The surface this binder covers, on an N-acetylmuramoyl-L-alanine amidase domain-containing protein, is formed by a helix and the strands and loops beside it. The binder, an 86-residue miniprotein, lays a five-stranded sheet across it.

Target sequence: MKRKITHAVIHCAATQPTASVSSILNYWKNTLKWQNPGYHILIGTSGFTVLSDFNNVTNGAIGYNACGVHFSYIGGIDSSGKPKDTRTELQKHLLKVCLEEIRRLIPNIKVIGHNEVAAKACPSFKVKEAYPEFWTGK

Starting binder: MEELRRLGHEVTQDGEFLDIRLPNPRKHPSRPPSVTEVVVREEDGKLLVSILDRAKDGSLFSATFESDATDPLELLEEILRVIDSN

A model of the two together, with the target as the first chain:
């Protein structure tokens, strides 16, 4: 690893569940003017999308970017824009698979939700409750 | 799916998901061995296959495809073709 990774951070994209990967990438690049994606792996309705290698820094969470890997699902709000756990069963499962992989690569990795280190609802669920076998706290 | 376990793959059923961990058969010469993560579920009469792995150059990659396979070894061959093409 070219950088020291200490944390895996779980996110939602804070979108309707039907948002496309391309719309999220466009928002980061053209609206936010970001040079890097927000996450390493983004999970939509049909599978994983790798946005960046784990050795690269992403713009996932202030204070946790240099040290973090960031996993996210497309969704996280209801039809009125309020926080909601919109994960499909596939998204729940593929997030678990991401956590299994990173814990295998980095056995002592700490696992948290974005809402544990920022005043945000993201990922619109509590990682401690959803993934207790992986969760560590910051 | 006992056939896949006989071949040395780790196979776990988790509800509607079949998780297959393949030893990475094309180990990158300068890297420790890695494991391919494969998730299979049935959707609309077909198998949806989701892969998270590392390519030949060591970069992280993902793939998703649908399969009509009814035989576990046929499915494994399809998975390996996708893996070997990256």
């Amino acid at each position: 690893m070219k950088r020291k990774i200490t944390h895996a951070v779980i996110h939602c994209a804070a979108t309707q569940p039907t948002a496309s990967v391309s719309s999220i990438l466009n928002y980061w690049k053209n609206t936010l003017k970001w040079q890097n994606p927000g996450y390493h792996i983004l999970i939509g309705t049909s599978g994983f999308t790798v946005l960046s290698d784990f050795n690269n820094v992403t713009n996932g969470a202030i204070g946790y970017n240099a040290c973090g890997v960031h996993f996210s699902y497309i969704g996280g709000i209801d039809s009125s824009g309020k926080p909601k756990d919109t994960r499909t069963e596939l998204q729940k499962h593929l997030l678990k698979v991401c956590l299994e992989e990173i814990r295998r690569l980095i056995p002592n990795i700490k696992v948290i939700g974005h809402n544990e280190v920022a005043a945000k609802a993201c990922p619109s669920f509590k990682v401690k409750e959803a993934y207790p076998e992986f969760w560590t706290g910051k | 799916m006992e056939e896949l376990r006989r071949l040395g793959h780790e196979v776990t059923q988790d509800g509607e998901f079949l998780d297959i961990r393949l030893p990475n058969p094309r180990k990158h010469p300068s890297r420790p061995p890695s494991v391919t993560e494969v998730v299979v579920r049935e959707e609309d009469g077909k198998l949806l296959v989701s892969i998270l792995d590392r390519a030949k150059d060591g970069s992280l990659f993902s793939a998703t495809f649908e399969s009509d396979a009814t035989d576990p070894l046929e499915l494994l061959e399809e998975i390996l073709r996708v893996i070997d093409s990256n």

At the start, the binder's first three strands face the target helix from Glu89 to Arg104, while the fourth and fifth cover target Ile41, Phe48, Val50, Asp53 and Phe54. All structures and binding effects here are predicted, not measured. Each variant is made from the best design so far, the working design, and edited residues are always the binder's.

## Variant 1: positions 28, 36 and 37

The edits are His28 to Arg, Thr36 to Val and Glu37 to Ala. Of the old residues only Glu37, on the third strand, holds contacts: it touches target Val97 and pairs with Arg104, but sits near the like-charged Glu101. The predicted verdict is an improved binder, and this becomes the working design.

Val36 now meets target Val97, while Ala37 and loop residue Arg28 make no lasting contact. Binder Val38 takes over from Val39 against target His93 and Leu94, and binder Arg21 gains a salt bridge to target Glu101. Less repulsion and a more nonpolar strand may both contribute.

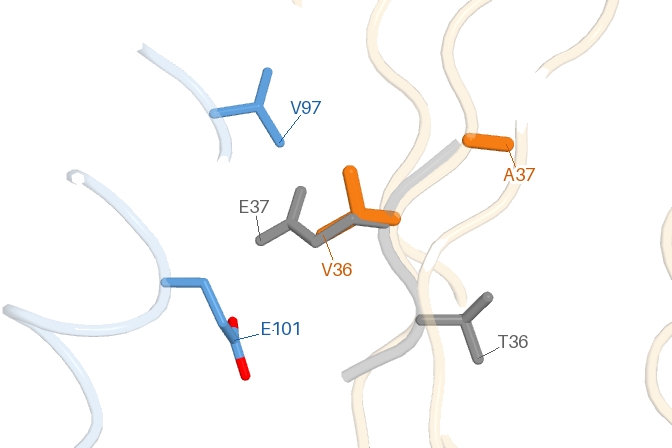
Glu37 to Ala and Thr36 to Val near target Val97 and Glu101, with the old binder overlaid on the new pose, old side chains gray, new ones orange and target residues blue. Here and below, any dashes link polar atoms that lie close in one sampled model; the description keeps to bonds found in a majority of the models.

## Variant 2: positions 14 and 51

Here we have Asp14 to Glu and Ile51 to Val. Asp14, on the first strand, hydrogen-bonds to target His93 and pairs with Lys96; Ile51 grazes target Phe48. The modelled grip neither tightens nor loosens appreciably, so the working design stands.

Both new residues keep those contacts. The longer Glu14 also approaches target Glu100, without evident net cost.

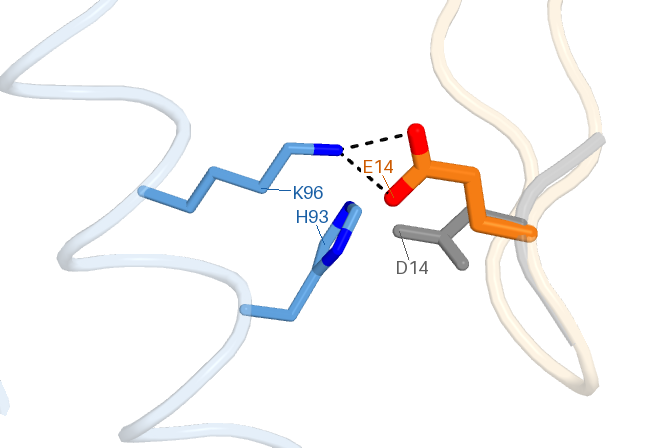
Asp14 to Glu beside target His93 and Lys96.

## Variant 3: positions 17, 36, 38 and 51

This variant combines Phe17 to Ile, Val36 to Leu, Val38 to Phe and Ile51 to Val. Phe17 lies against target Glu89, Leu90 and His93, the two valines cover target His93, Leu94 and Val97, and Ile51 is peripheral. Predicted affinity worsens, and the edits are dropped.

Ile17 keeps the same partners, but Leu36 and Phe38 lose theirs, and binder Asp14 lets go of target His93 and Lys96. The bulkier third strand may sit less well against the helix.

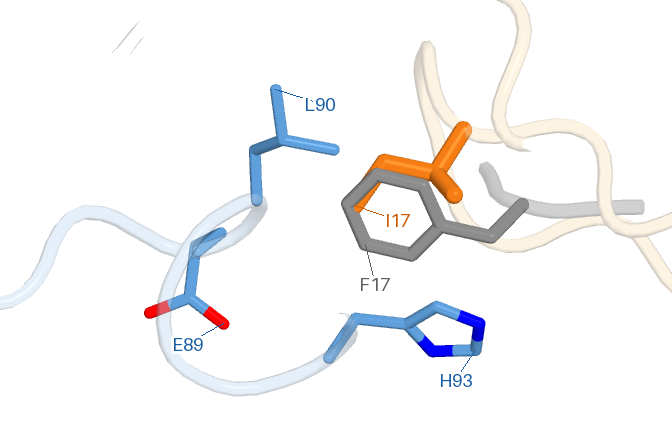
Phe17 to Ile beside target Glu89, Leu90 and His93.

## Variant 4: positions 14, 20 and 38

The binder is altered by Asp14 to Glu, Ile20 to Val and Val38 to Phe. Asp14 engages target His93 and Lys96, Val38 touches target His93 and Leu94, and Ile20 has no regular partner. The computed grip loosens, and nothing is kept.

Phe38 additionally reaches target Leu90, but Glu14 retains only packing against target His93, and binder Arg21 loses its salt bridge. Since Glu14 is tolerated in variant 2, I suspect the large ring disturbs these polar contacts.

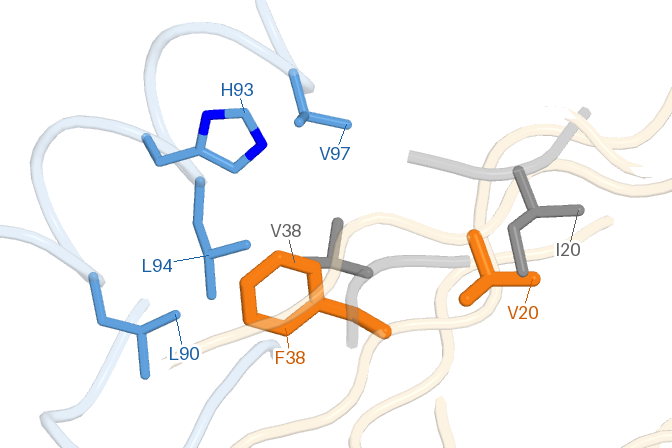
Val38 to Phe and Ile20 to Val with target Leu90, His93, Leu94 and Val97.

## Variant 5: positions 16 and 62

The edits are Glu16 to Val and Ser62 to Lys. Glu16, in a loop, brushes target Glu89; Ser62, on the fifth strand, nestles against target Phe48 and Val50 and hydrogen-bonds to their backbone. This variant is predicted to bind far more loosely than the working design and is discarded.

No reliable bound arrangement emerges. A long, charged lysine plausibly cannot fit where serine lies so close to the target backbone.

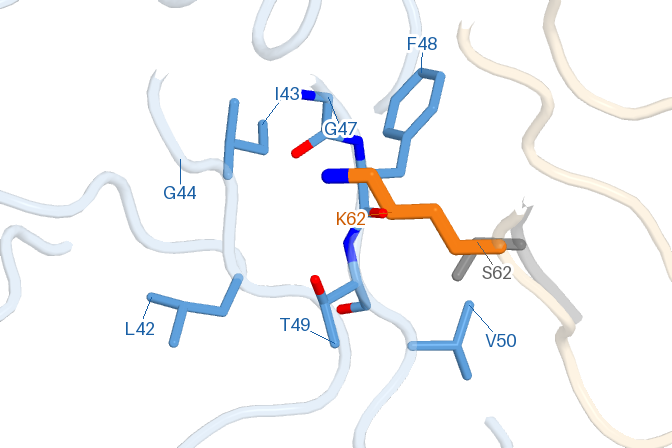
Ser62 to Lys, overlaid on the earlier pose, near target Phe48, Thr49 and Val50.

## Variant 6: positions 21 and 52

Arg21 to Gln accompanies Leu52 to Glu. Arg21 pairs with target Glu101, and Leu52, on the fourth strand, rests on target Ile41 and Phe48. Compared with the working design, which stays, the variant shows a large loss of predicted affinity.

Its placement on the target is uncertain. Burying a carboxylate against nonpolar side chains is probably costly, and removing the arginine's charge may add to that.

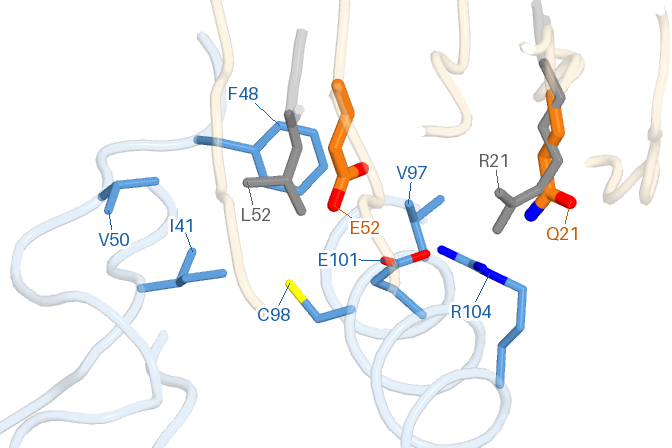
Leu52 to Glu and Arg21 to Gln, overlaid on the earlier pose, with target Ile41, Phe48, Glu101 and Arg104.

## Variant 7: positions 16, 17, 19 and 59

This one carries Glu16 to Tyr, Phe17 to Gln, Asp19 to Tyr and Ser59 to Lys. On the second strand, Phe17 covers target Glu89, Leu90 and His93, and Asp19 hydrogen-bonds to that histidine. Glu16 and Ser59 skim target Glu89 and Asp53, respectively. The computed verdict is a badly impaired binder, which is set aside.

Tyr19 lies on target Leu90, His93 and Leu94, and Lys59 on target Asp53, but Gln17 hardly engages and Tyr16 is free. Binder Asp14 loses target His93, and binder Arg21 its salt bridge. The new packing apparently cannot replace the old helix contacts.

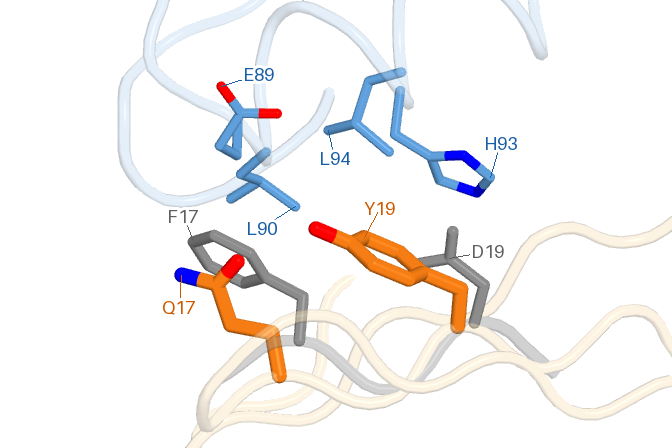
Asp19 to Tyr and Phe17 to Gln, with the old binder overlaid on the new pose, near target Glu89, Leu90, His93 and Leu94.

## Variant 8: positions 52 and 59

The edits are Leu52 to Pro and Ser59 to Arg. Leu52 covers target Ile41 and Phe48, while Ser59 just reaches target Asp53. The predicted grip loosens sharply, and neither edit is kept.

There is no trustworthy pose to inspect. Proline lacks an amide hydrogen and suits strands poorly, so it may distort the sheet as well as remove leucine's packing.

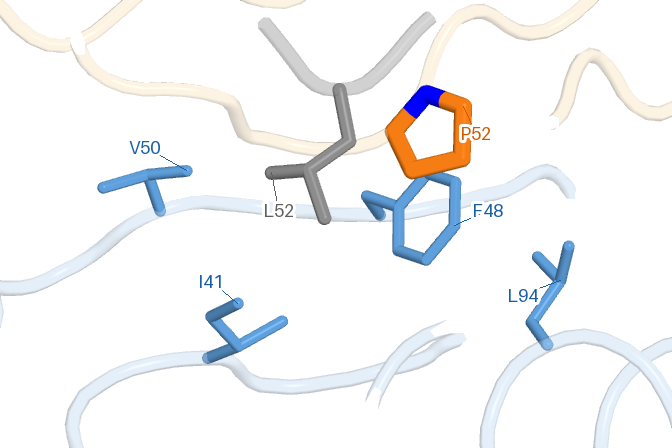
Leu52 to Pro, overlaid on the earlier pose, near target Ile41, Phe48, Val50 and Leu94.

## Variant 9: positions 17, 32 and 38

Here we have Phe17 to Val, Pro32 to Leu and Val38 to Ala. Phe17 and Val38 both adjoin target His93, and loop residue Pro32 touches target Arg104. Predicted affinity is roughly maintained, and the working design is unchanged.

Val17 keeps the ring's partners, Leu32 meets target Glu101, and Ala38 falls out of contact, while binder Thr64 picks up target Gly47. Neither a ring at 17 nor packing from 38 seems essential here.

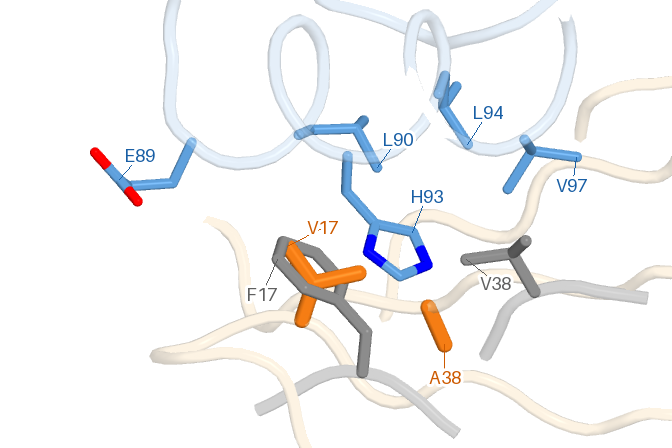
Phe17 to Val and Val38 to Ala with target Glu89, Leu90, His93 and Leu94.

## Variant 10: positions 14, 16, 48 and 52

The binder is altered by Asp14 to Gly, Glu16 to Pro, Leu48 to Glu and Leu52 to Lys. Asp14 holds target His93 and Lys96, Glu16 grazes target Glu89, and the leucines cover target Ser46, Ile41 and Phe48. The modelled grip is greatly loosened, and the variant is dropped.

The binder cannot be placed with confidence. Charge at 52 is again a suspect, though losing Asp14 or changing backbone flexibility could also matter.

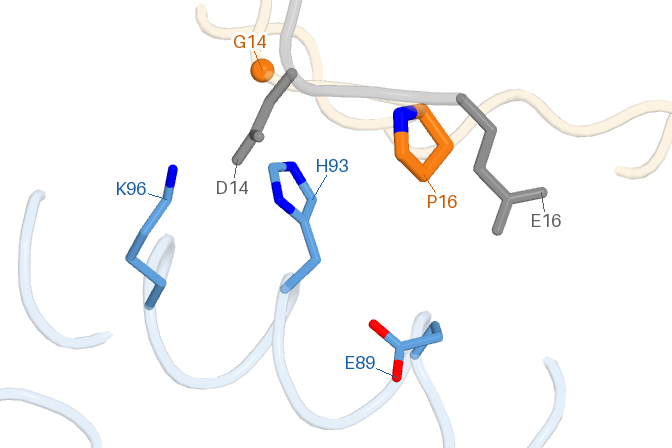
Asp14 to Gly and Glu16 to Pro, overlaid on the earlier pose, near target Glu89, His93 and Lys96.

## Variant 11: positions 21 and 54

Arg21 to Lys and Arg54 to His replace arginines that form salt bridges with target Glu101 and Asp53, respectively. The variant is expected to bind more loosely than the working design, which stays.

Neither new residue holds a contact, and binder Val36 leaves target Val97. Lysine has less reach and histidine is mostly neutral, so the likely cost is two salt bridges lost with little in return.

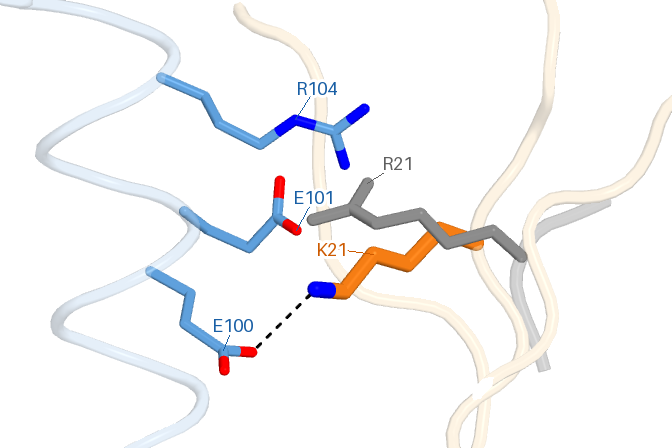
Arg21 to Lys near target Glu100, Glu101 and Arg104.

## Variant 12: positions 38 and 62

Val38 to Met comes with Ser62 to Lys. Val38 touches target His93 and Leu94, and Ser62 bonds to the backbone of target Phe48 and Val50. Against the working design, computed affinity falls steeply, and both edits are discarded.

Again no dependable pose appears. Lys62 is shared with variant 5, which strengthens the case against it without isolating it.

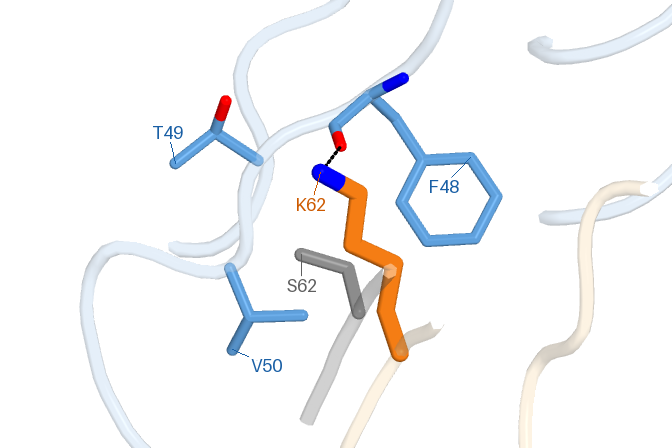
Ser62 to Lys beside target Phe48, Thr49 and Val50.

## Variant 13: positions 52 and 54

The edits are Leu52 to Phe and Arg54 to Val, both on the fourth strand. Leu52 rests on target Ile41 and Phe48, and Arg54 pairs with target Asp53. The prediction is an improved binder, which becomes the working design.

Phe52 keeps leucine's partners and extends to target Cys98 and Glu101, while Val54 meets target Phe54. Helix contacts rearrange, and binder Asp14 loses its hydrogen bond. Broader nonpolar packing seems to outweigh the surrendered polar contacts.

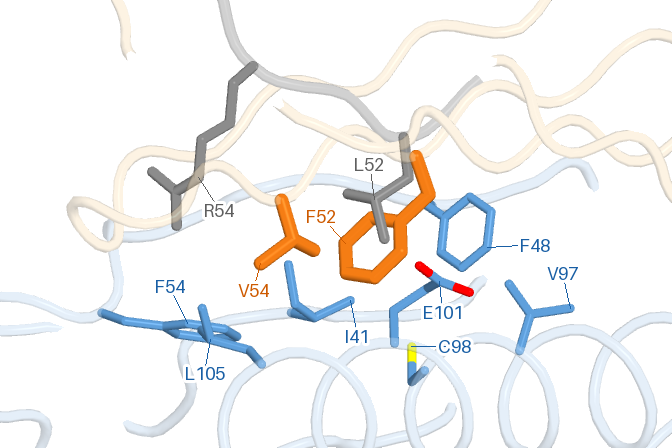
Leu52 to Phe and Arg54 to Val with target Ile41, Phe48, Phe54, Cys98 and Glu101.

## Variant 14: positions 52, 60 and 62

This variant combines Phe52 to Arg, Leu60 to Arg and Ser62 to Tyr. Phe52 spans the target's strands and helix, Leu60 covers target Ile41, Val50, Asp53 and Phe54, and Ser62 touches target Phe48. The predicted grip loosens drastically, so none is carried forward.

The binder shifts. Arg52 keeps only target Ile41 and Phe48, Arg60 disengages, and Tyr62 lies on target Phe48 and Thr49. Two charges over a largely nonpolar patch, plus bulk at 62, probably prevent the original fit.

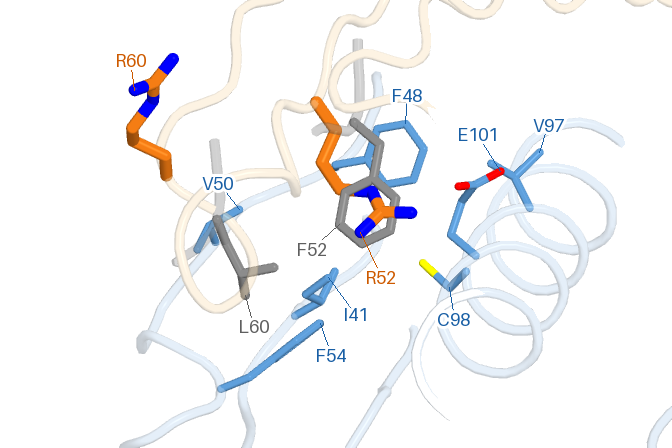
Phe52 to Arg and Leu60 to Arg with target Ile41, Phe48, Val50 and Phe54.

## Variant 15: positions 23, 38, 52 and 54

Here we have Pro23 to Lys, Val38 to Thr, Phe52 to Leu and Val54 to Met. Pro23 and Val38 currently hold no contacts; Phe52 touches target Ile41, Phe48, Cys98 and Glu101, and Val54 only target Phe54. Predicted affinity improves, and all four edits enter the working design.

Met54 reaches target Phe54, Phe71, Cys98, Glu101 and Ile102. Leu52 gives up only target Glu101, Thr38 meets target Leu94, and Lys23 stays free. Binder Glu10 gains a salt bridge to target Arg104, and binder Asp14 recovers its hydrogen bond. Flexible methionine filling the space beside the helix is my preferred explanation, though the edits are not separated.

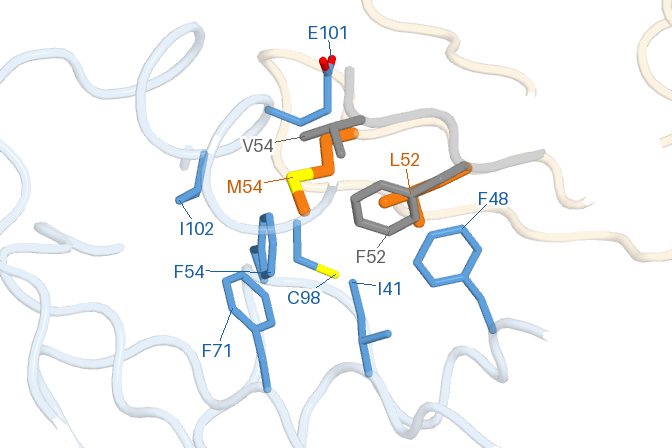
Val54 to Met and Phe52 to Leu with target Ile41, Phe48, Phe54, Phe71, Cys98 and Ile102.

## Variant 16: positions 14, 19 and 60

The binder is altered by Asp14 to Glu, Asp19 to Arg and Leu60 to Arg. Both aspartates hydrogen-bond to target His93, and Leu60 covers target Ile41, Val50, Asp53 and Phe54. The computed grip is much loosened, and the working design stands.

Arg19 pairs with target Glu100 but approaches target Lys96, and binder Arg21 loses its own bridge to that glutamate. Both hydrogen bonds disappear, and Arg60 loses target Ile41. The damage may come from either side of the interface.

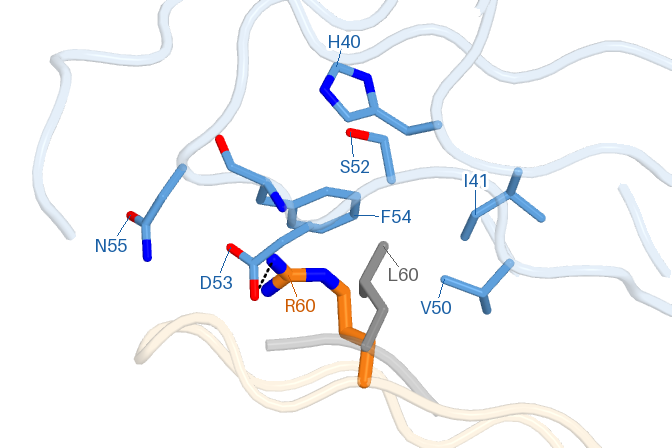
Leu60 to Arg near target Ile41, Val50, Asp53 and Phe54.

## Variant 17: positions 17, 52, 60 and 61

The edits are Phe17 to Val, Leu52 to Asn, Leu60 to Met and Phe61 to Tyr. Phe17 sits on the target helix, both leucines adjoin target Ile41, and Phe61 brushes target Val50. The variant is predicted to be far looser than the working design and is dropped.

Met60 and Tyr61 preserve their contacts, but Val17 keeps only target His93 and Asn52 only target Phe48. Binder Ser62 loses its hydrogen bond. As Val17 is tolerated in variant 9, the polar residue at 52 is the likelier cause.

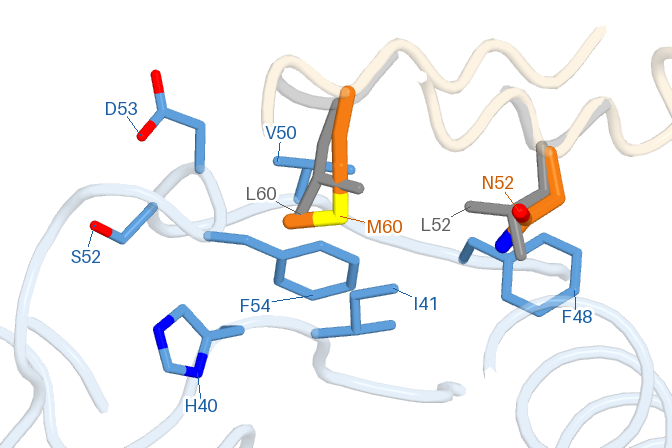
Leu60 to Met and Leu52 to Asn with target Ile41, Phe48, Val50 and Phe54.

## What this target wants

The best design is variant 15, which builds on variants 1 and 13 and is predicted to bind far better than the start. Its net edits are Pro23 to Lys, His28 to Arg, Thr36 to Val, Glu37 to Ala, Val38 to Thr and Arg54 to Met.

Final binder: MEELRRLGHEVTQDGEFLDIRLKNPRKRPSRPPSVVATVVREEDGKLLVSILDMAKDGSLFSATFESDATDPLELLEEILRVIDSN

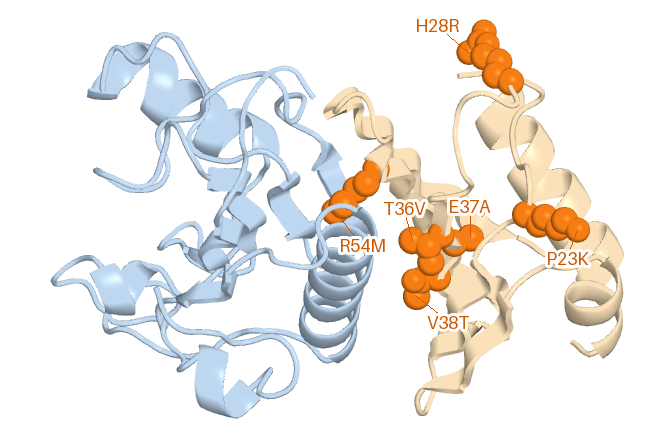
The final complex, with the target pale blue, the binder pale orange and side chains that differ from the start as orange spheres.

The predictions favor a nonpolar center over target Ile41, Phe48, Val50 and Phe54: leucine or phenylalanine at binder position 52, leucine at 60, and methionine at 54 reaching toward target Phe71 and Ile102. Beside it they favor a small serine at 62 that can bond to the target backbone.

Along the helix, they favor binder Asp14 and Asp19 around target His93, binder Arg21 facing target Glu100 and Glu101, and binder Glu10 facing target Arg104. A nonpolar residue suits position 17, and modest side chains suit 36 to 38.

They disfavor charged, polar or proline residues at 52, arginine at 60, large side chains at 62 and phenylalanine at 38. Because every variant carries several edits, each of these preferences is an inference from combinations.